# Substitutions in a nanobody against an Acaryochloris DUF4259 protein

The target was a DUF4259 domain-containing protein from Acaryochloris.

Target sequence: MGAWGYGNFENDDAMDWVADLEGYSDDGMIIDTLNTIIDQADDYPEAPECSGAVVAAEAVAALLGEPHEDCPDEIDAWVEERTSPSATLVAKARQAVEVIMSNSELKDLWQESEDFEAWQSSLEDLLTRLPY

Starting nanobody, numbered sequentially rather than by an antibody scheme: QVQLQESGGGLVQAGGSLRLSCAASGTIFKYNPVGWYRQAPGKEREFVATITIIGRTAYADSVKGRFTISRDNAKNTVYLQMNSLKPEDTAVYYCAVLIVGRDADEPPTLYWGQGTQVTVSS

In silico complex, binder last:
Amino acid sequence: MGAWGYGNFENDDAMDWVADLEGYSDDGMIIDTLNTIIDQADDYPEAPECSGAVVAAEAVAALLGEPHEDCPDEIDAWVEERTSPSATLVAKARQAVEVIMSNSELKDLWQESEDFEAWQSSLEDLLTRLPY
Amino acid sequence: QVQLQESGGGLVQAGGSLRLSCAASGTIFKYNPVGWYRQAPGKEREFVATITIIGRTAYADSVKGRFTISRDNAKNTVYLQMNSLKPEDTAVYYCAVLIVGRDADEPPTLYWGQGTQVTVSS
């Protein structure tokens, strides 16, 4: 599927996920997306699901008041009317991102490229915005 | 059932070293952050060190520079290297794994091992 950069929002799967979020009034889509990665941790999570989960974790960071500078307006708008995320949601976001960074199709695809370190750095930045 | 087994405790002179191990069955440490905690007699259990899935570590101020946490995912084992031990380090040391529930209403929960005694004599 199409990607035009290593940034967390620079791919078709990420932007499809963002478009779908607009239809939700609660954090159910975020939770389900993160759980999909956590449930598949031993089963080599596939790149499209990983890309969606990274965006879901970015939405959690935005709920904490720490949005990425390139965060889509759709996420900013969705977050604006909501309160801080639960400790569980934050912990779940961290867990999913760390699974993606340790064992996933997405990691292996970026590991084959010249941009692997940049991709890793983008996710490490996200983790700094998701405190324990 | 998750089972955590600590080992490596014992009696040691002040200034000495010990290495604690925490082993688990399955892949529990691969996908969950792990920590060491300790409880001295008559005191509350306190945080010592933690290591995340990707290897980031954090330490209590009282042990920083003296203790090192590490993991070996192939052995499903986490270690605590304790150097420059002091009598104040005397405690039962517990490993714990942080488990996150599926529902947002469930707080993250630590699951504990049975502990291993460390005694530091002067």

All structures and changes in binding described here were computed, and none was measured.

## T27→N/Y31→W

The CDR1 pair T27→N/Y31→W was predicted to boost binding greatly, and became the template. N27 hydrogen-bonded to target D42, which threonine had only grazed. W31 lost tyrosine's hydrogen bond to the target's A41 backbone but kept its other contacts and reached target V99, S102 and N103. The larger ring plausibly buried more surface, though neither substitution was tested alone.

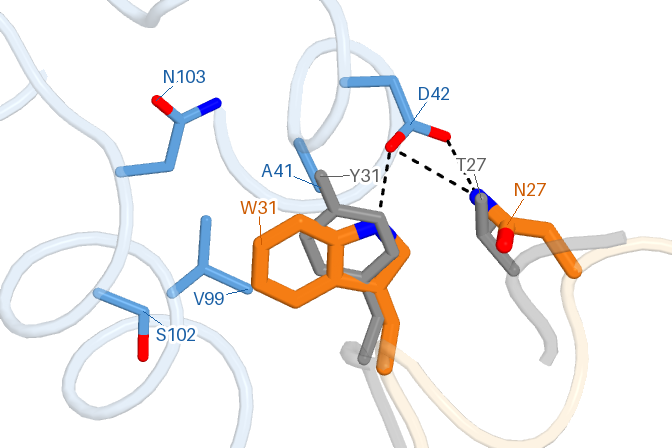
Y31→W and T27→N beside target A41, D42, V99, S102 and N103, with old side chains gray, new ones orange and target residues blue. Each close-up shows one of several predicted models, with close polar atoms joined by dashes; the discussion ignores those that don't recur across predictions.

## G55→D/P108→I

G55→D/P108→I boosted predicted binding, and both substitutions were carried forward. Position 55 in CDR2 made no lasting target contact before or after. In CDR3, I108 kept proline's packing against target A87 and T88 and added A91. A branched aliphatic side chain suits these small helical residues, although D55 may have contributed indirectly.

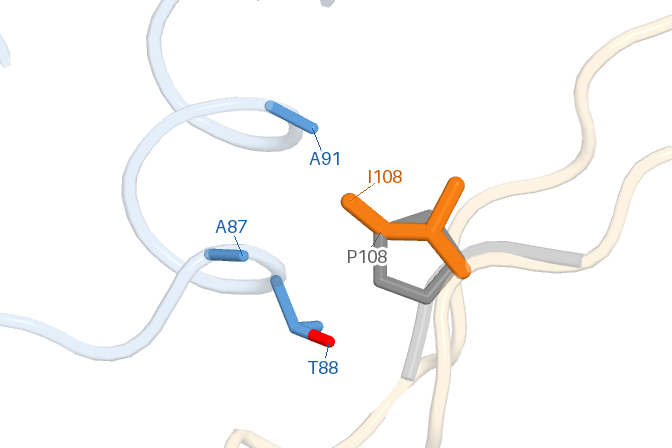
P108→I beside target A87, T88 and A91.

## R102→N/P107→Q

R102→N/P107→Q, in CDR3, was predicted to diminish binding sharply. The template's R102 formed a salt bridge with target D39, lay against N35, and hydrogen-bonded through its backbone to N35 and K92. Asparagine merely brushed K92, while position 107 stayed at the fringe of target T88. Losing the arginine's network was the most visible cost.

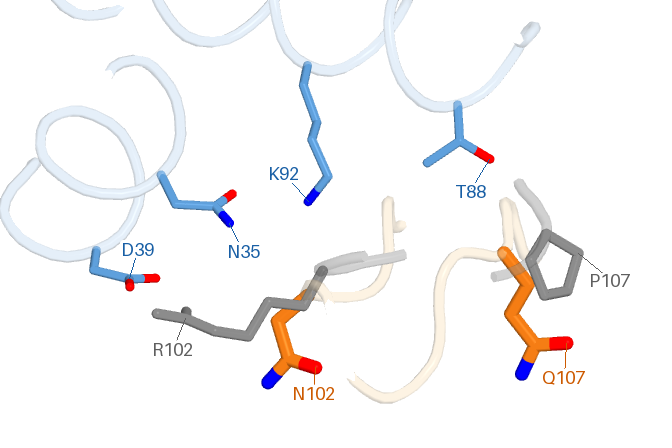
R102→N and P107→Q with target N35, D39, T88 and K92.

## I53→H/R102→S

Predicted binding was greatly diminished by I53→H/R102→S. In CDR2, I53 had rested on target Q95 and E98; histidine packed against E98 and V99 and hydrogen-bonded to the E98 backbone and target S102. The binder's new serine kept only a backbone bond to target N35. The missing salt bridge, along with hydrogen bonds lost elsewhere, probably outweighed anything histidine offered.

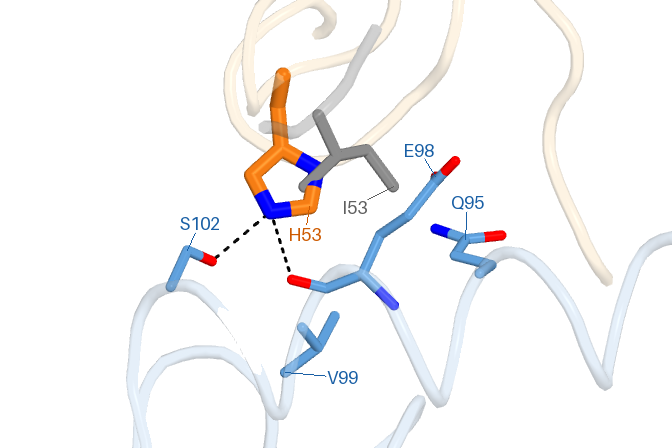
I53→H with target Q95, E98, V99 and S102.

## R56→H/G101→H

R56→H/G101→H left predicted binding about the same, so the template stood. In CDR2, H56 traded a salt bridge with target E124 for simple packing, suggesting that this charge pair was dispensable. In CDR3, H101 preserved glycine's backbone hydrogen bond to target K92.

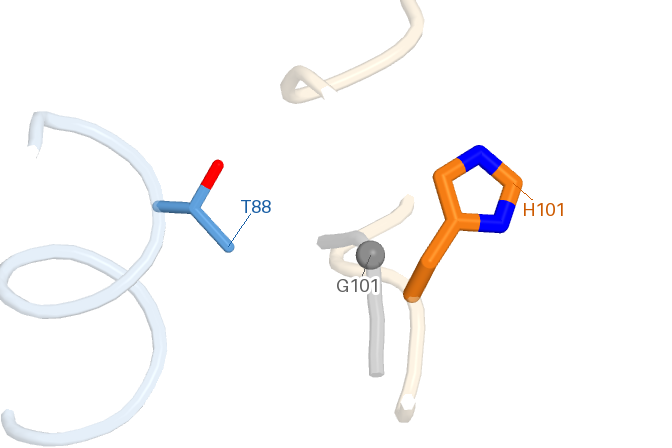
G101→H near target T88.

## I54→V/I108→V

No appreciable change in binding was predicted for I54→V/I108→V, and it was not adopted. V54 in CDR2 held target E98 but let go of M101, while V108 held target T88 but lost A87 and A91. The extra reach of the isoleucines apparently mattered little.

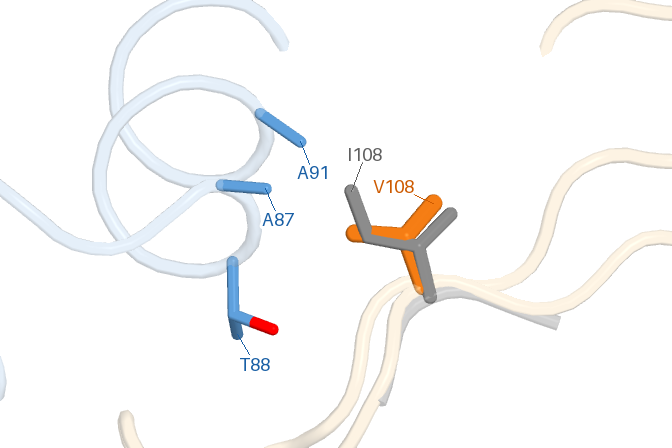
I108→V beside target A87, T88 and A91.

## G101→Q/I108→Y

The mutant G101→Q/I108→Y was predicted to diminish binding. Q101 lost the backbone bond to target K92, and Y108 retained only target A91 among isoleucine's partners. Binder R102 also lost its backbone bond to target N35 and sat near the like-charged K92. The bulkier residues may have shifted CDR3, though their effects could not be separated.

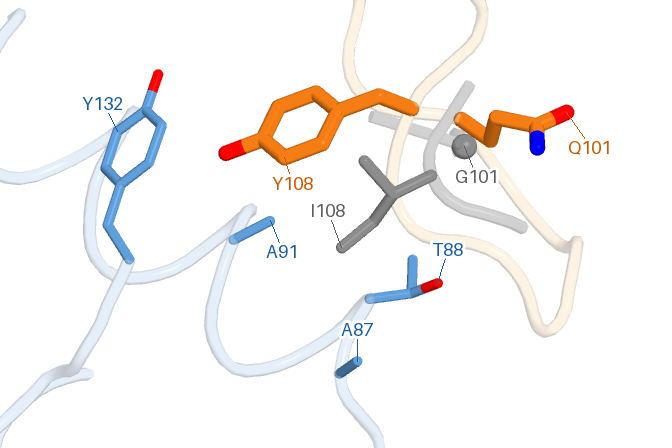
I108→Y and G101→Q with target A87, T88, A91 and Y132.

## A104→V/P107→F

Together, A104→V/P107→F in CDR3 diminished predicted binding. Valine still lay against target I31 but lacked alanine's backbone hydrogen bond to target S86. Phenylalanine, like proline, hardly reached target T88. The S86 bond had also vanished in the neutral R56→H/G101→H mutant, so these contacts did not fully explain the decline.

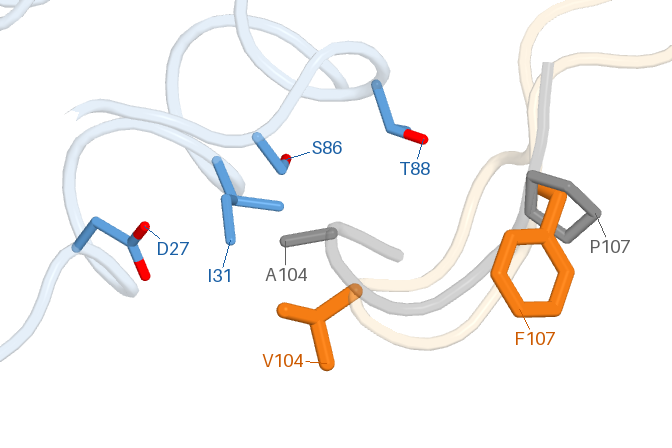
A104→V and P107→F with target D27, I31, S86 and T88.

## L98→E

With L98→E, predicted binding was essentially unchanged, and leucine was retained. This CDR3 position had no persistent target contact in the template, and glutamate only skimmed target A91, presumably too peripheral for its charge to matter.

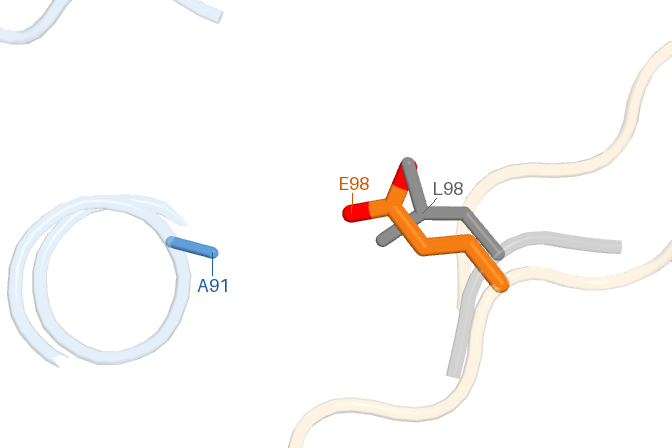
L98→E near target A91.

## N27→D

The binder substitution N27→D was predicted to make little difference to binding and was not kept. It replaced the hydrogen bond to target D42 with two neighbouring negative charges. That tolerance hinted that W31 had supplied more of the earlier CDR1 gain than N27.

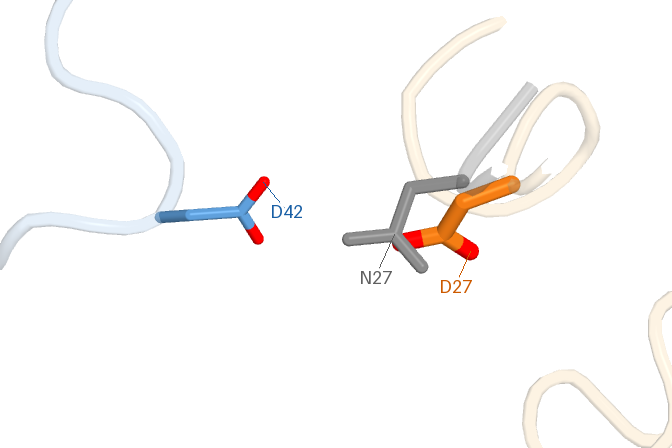
N27→D beside target D42.

## G101→Y/D103→R

Binding was predicted to diminish with G101→Y/D103→R. Y101 kept the backbone bond to target K92, and binder position 103 only grazed target T88 with either charge. Elsewhere, hydrogen bonds to target D42 and S86 disappeared, but each had been lost harmlessly in another mutant, leaving the cause unclear.

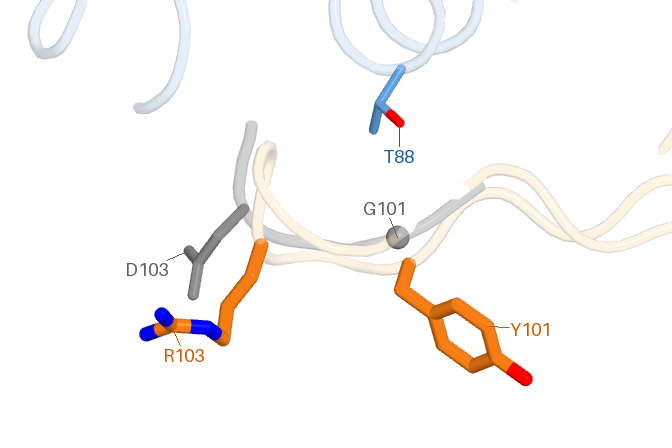
G101→Y and D103→R near target T88.

## I54→V/E106→D

I54→V/E106→D was about neutral for predicted binding, and the template was retained. V54 again gave up target M101 while keeping E98. In CDR3, position 106 bonded to target T88 through its backbone, which probably explained why a shorter side chain served as well.

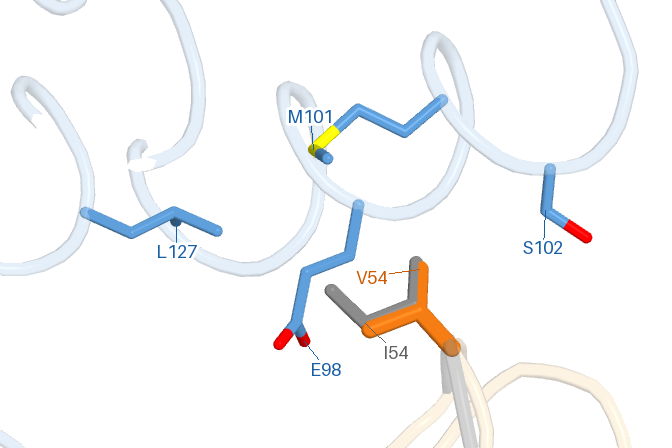
I54→V with target E98, M101, S102 and L127.

## I54→F/R102→V

I54→F/R102→V was predicted to diminish binding severely. The complex could not be modelled reliably, so the new contacts were unknown. Valine cannot replace arginine's salt bridge to target D39, and phenylalanine might have fitted poorly against target E98 and M101, but neither cause was established.

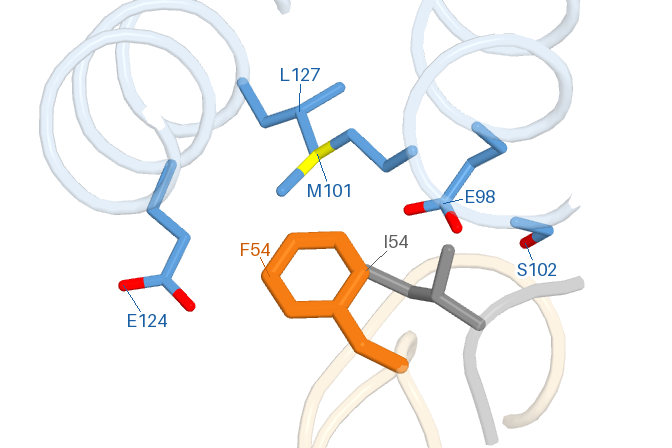
I54→F with target E98, M101, S102, E124 and L127.

## W31→F/R56→I

The pair W31→F/R56→I diminished predicted binding. F31 still packed against target A41 and D42 but lost V99 and the hydrogen bond to D42, for which its ring has no donor. I56 lost target E124 entirely. Because that salt bridge had seemed dispensable earlier, the smaller ring at position 31 was the likelier cause.

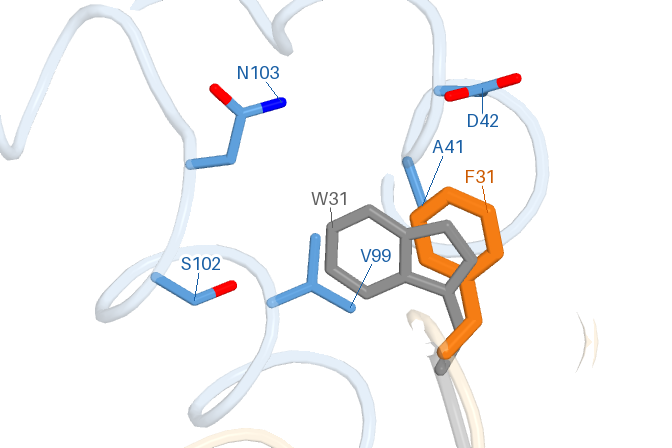
W31→F with target A41, D42, V99, S102 and N103.

## N27→I/I54→R

For N27→I/I54→R, the prediction was greatly diminished binding. I27 lost the hydrogen bond to target D42, and binder N32 lost its bond to target Q95. Yet R54 kept the packing against target E98 and M101, adding a backbone bond to E98 and a salt bridge to E124. The contacts did not explain so large a drop; partly burying a charge may have been costly.

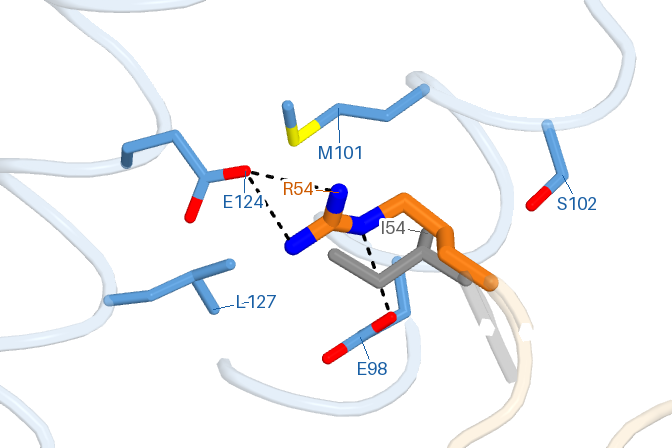
I54→R with target E98, M101, S102, E124 and L127.

## R102→N

On its own, R102→N was predicted to diminish binding. Asparagine kept the backbone bond to target N35 but lost the packing there, the bond to K92 and the D39 salt bridge. This isolated the arginine's value. The drop was smaller than with R102→N/P107→Q, suggesting that replacing P107 had added to that loss.

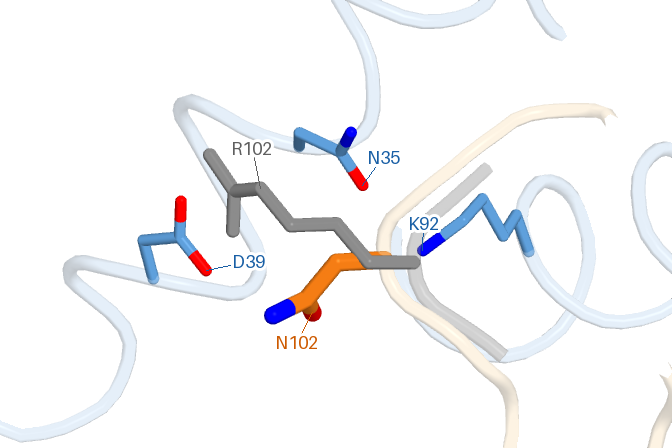
R102→N with target N35, D39 and K92.

## F29→L

F29→L, in CDR1, was predicted to boost binding and became the template. Neither residue made lasting contact with the target. Binder W31 regained its packing against target S102, but that had also happened in neutral and poorer mutants. The contacts therefore left the gain unexplained, although an effect on loop conformation was possible.

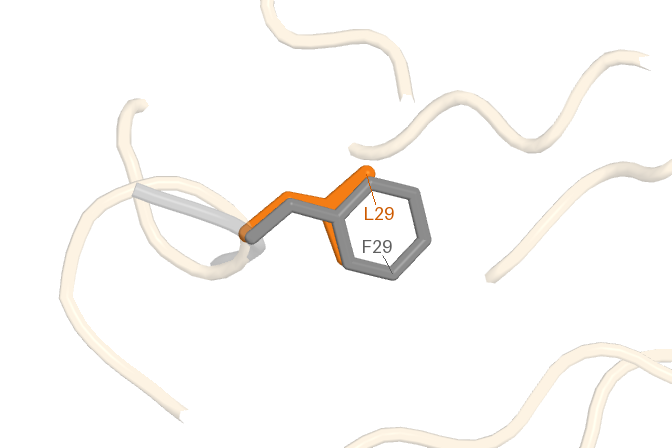
F29→L, with no target residue near enough to be drawn.

## I54→V/A104→D

Against this template, I54→V/A104→D left predicted binding much as it was, and was not adopted. V54 this time touched both target E98 and M101. In place of alanine's backbone bond, D104 hydrogen-bonded to and packed against target S86, but it also approached target D27, where repulsion may have cancelled any benefit.

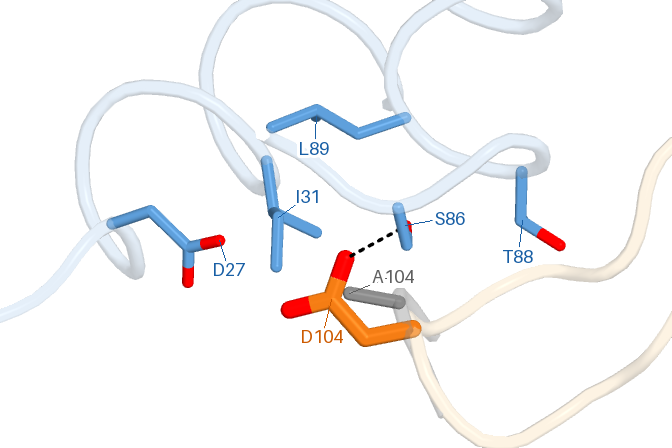
A104→D with target D27, I31, S86, T88 and L89.

## T27→N/F29→L/Y31→W/G55→D/P108→I

The best design carried these five substitutions, which together were predicted to boost binding greatly over the starting nanobody, with a confidently modelled interface.

Final sequence: QVQLQESGGGLVQAGGSLRLSCAASGNILKWNPVGWYRQAPGKEREFVATITIIDRTAYADSVKGRFTISRDNAKNTVYLQMNSLKPEDTAVYYCAVLIVGRDADEPITLYWGQGTQVTVSS

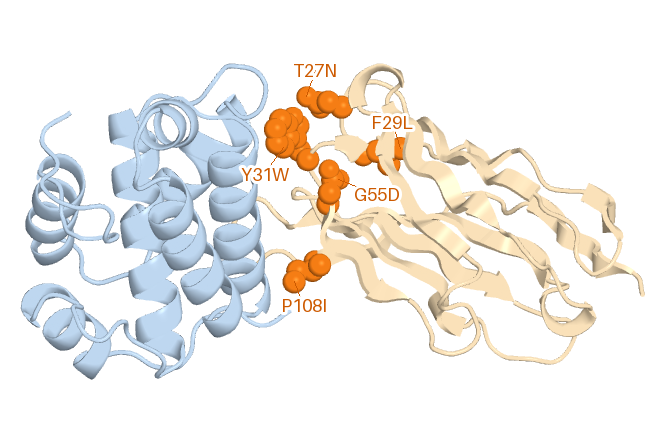
The whole final complex, with the target pale blue, the binder pale orange and side chains that differ from the start as orange spheres.

## What this target wants from a binder

The predictions favored two main anchors. One was tryptophan at binder position 31, broad enough to span target A41, D42 and V99 while donating a hydrogen bond. The other was arginine at 102, long and positive enough to lie along target N35 and pair with D39. Every mutant that replaced it had diminished predicted binding.

Around these, the predictions favored aliphatic side chains: isoleucine or valine at binder position 54 against target E98, and at 108 against the helix bearing target T88. Leucine was preferred to phenylalanine at 29, despite making no lasting contact. Binder positions 101, 104 and 106 hydrogen-bonded through their backbones, so CDR3 shape probably mattered more there than any particular side chain.

The predictions argued for caution over replacing P107, putting aromatic or charged residues at 54, or adding bulk to CDR3, although that evidence came from paired substitutions and histidine at 101 was tolerated. Extra hydrogen bonds or salt bridges were no guarantee of better predicted binding.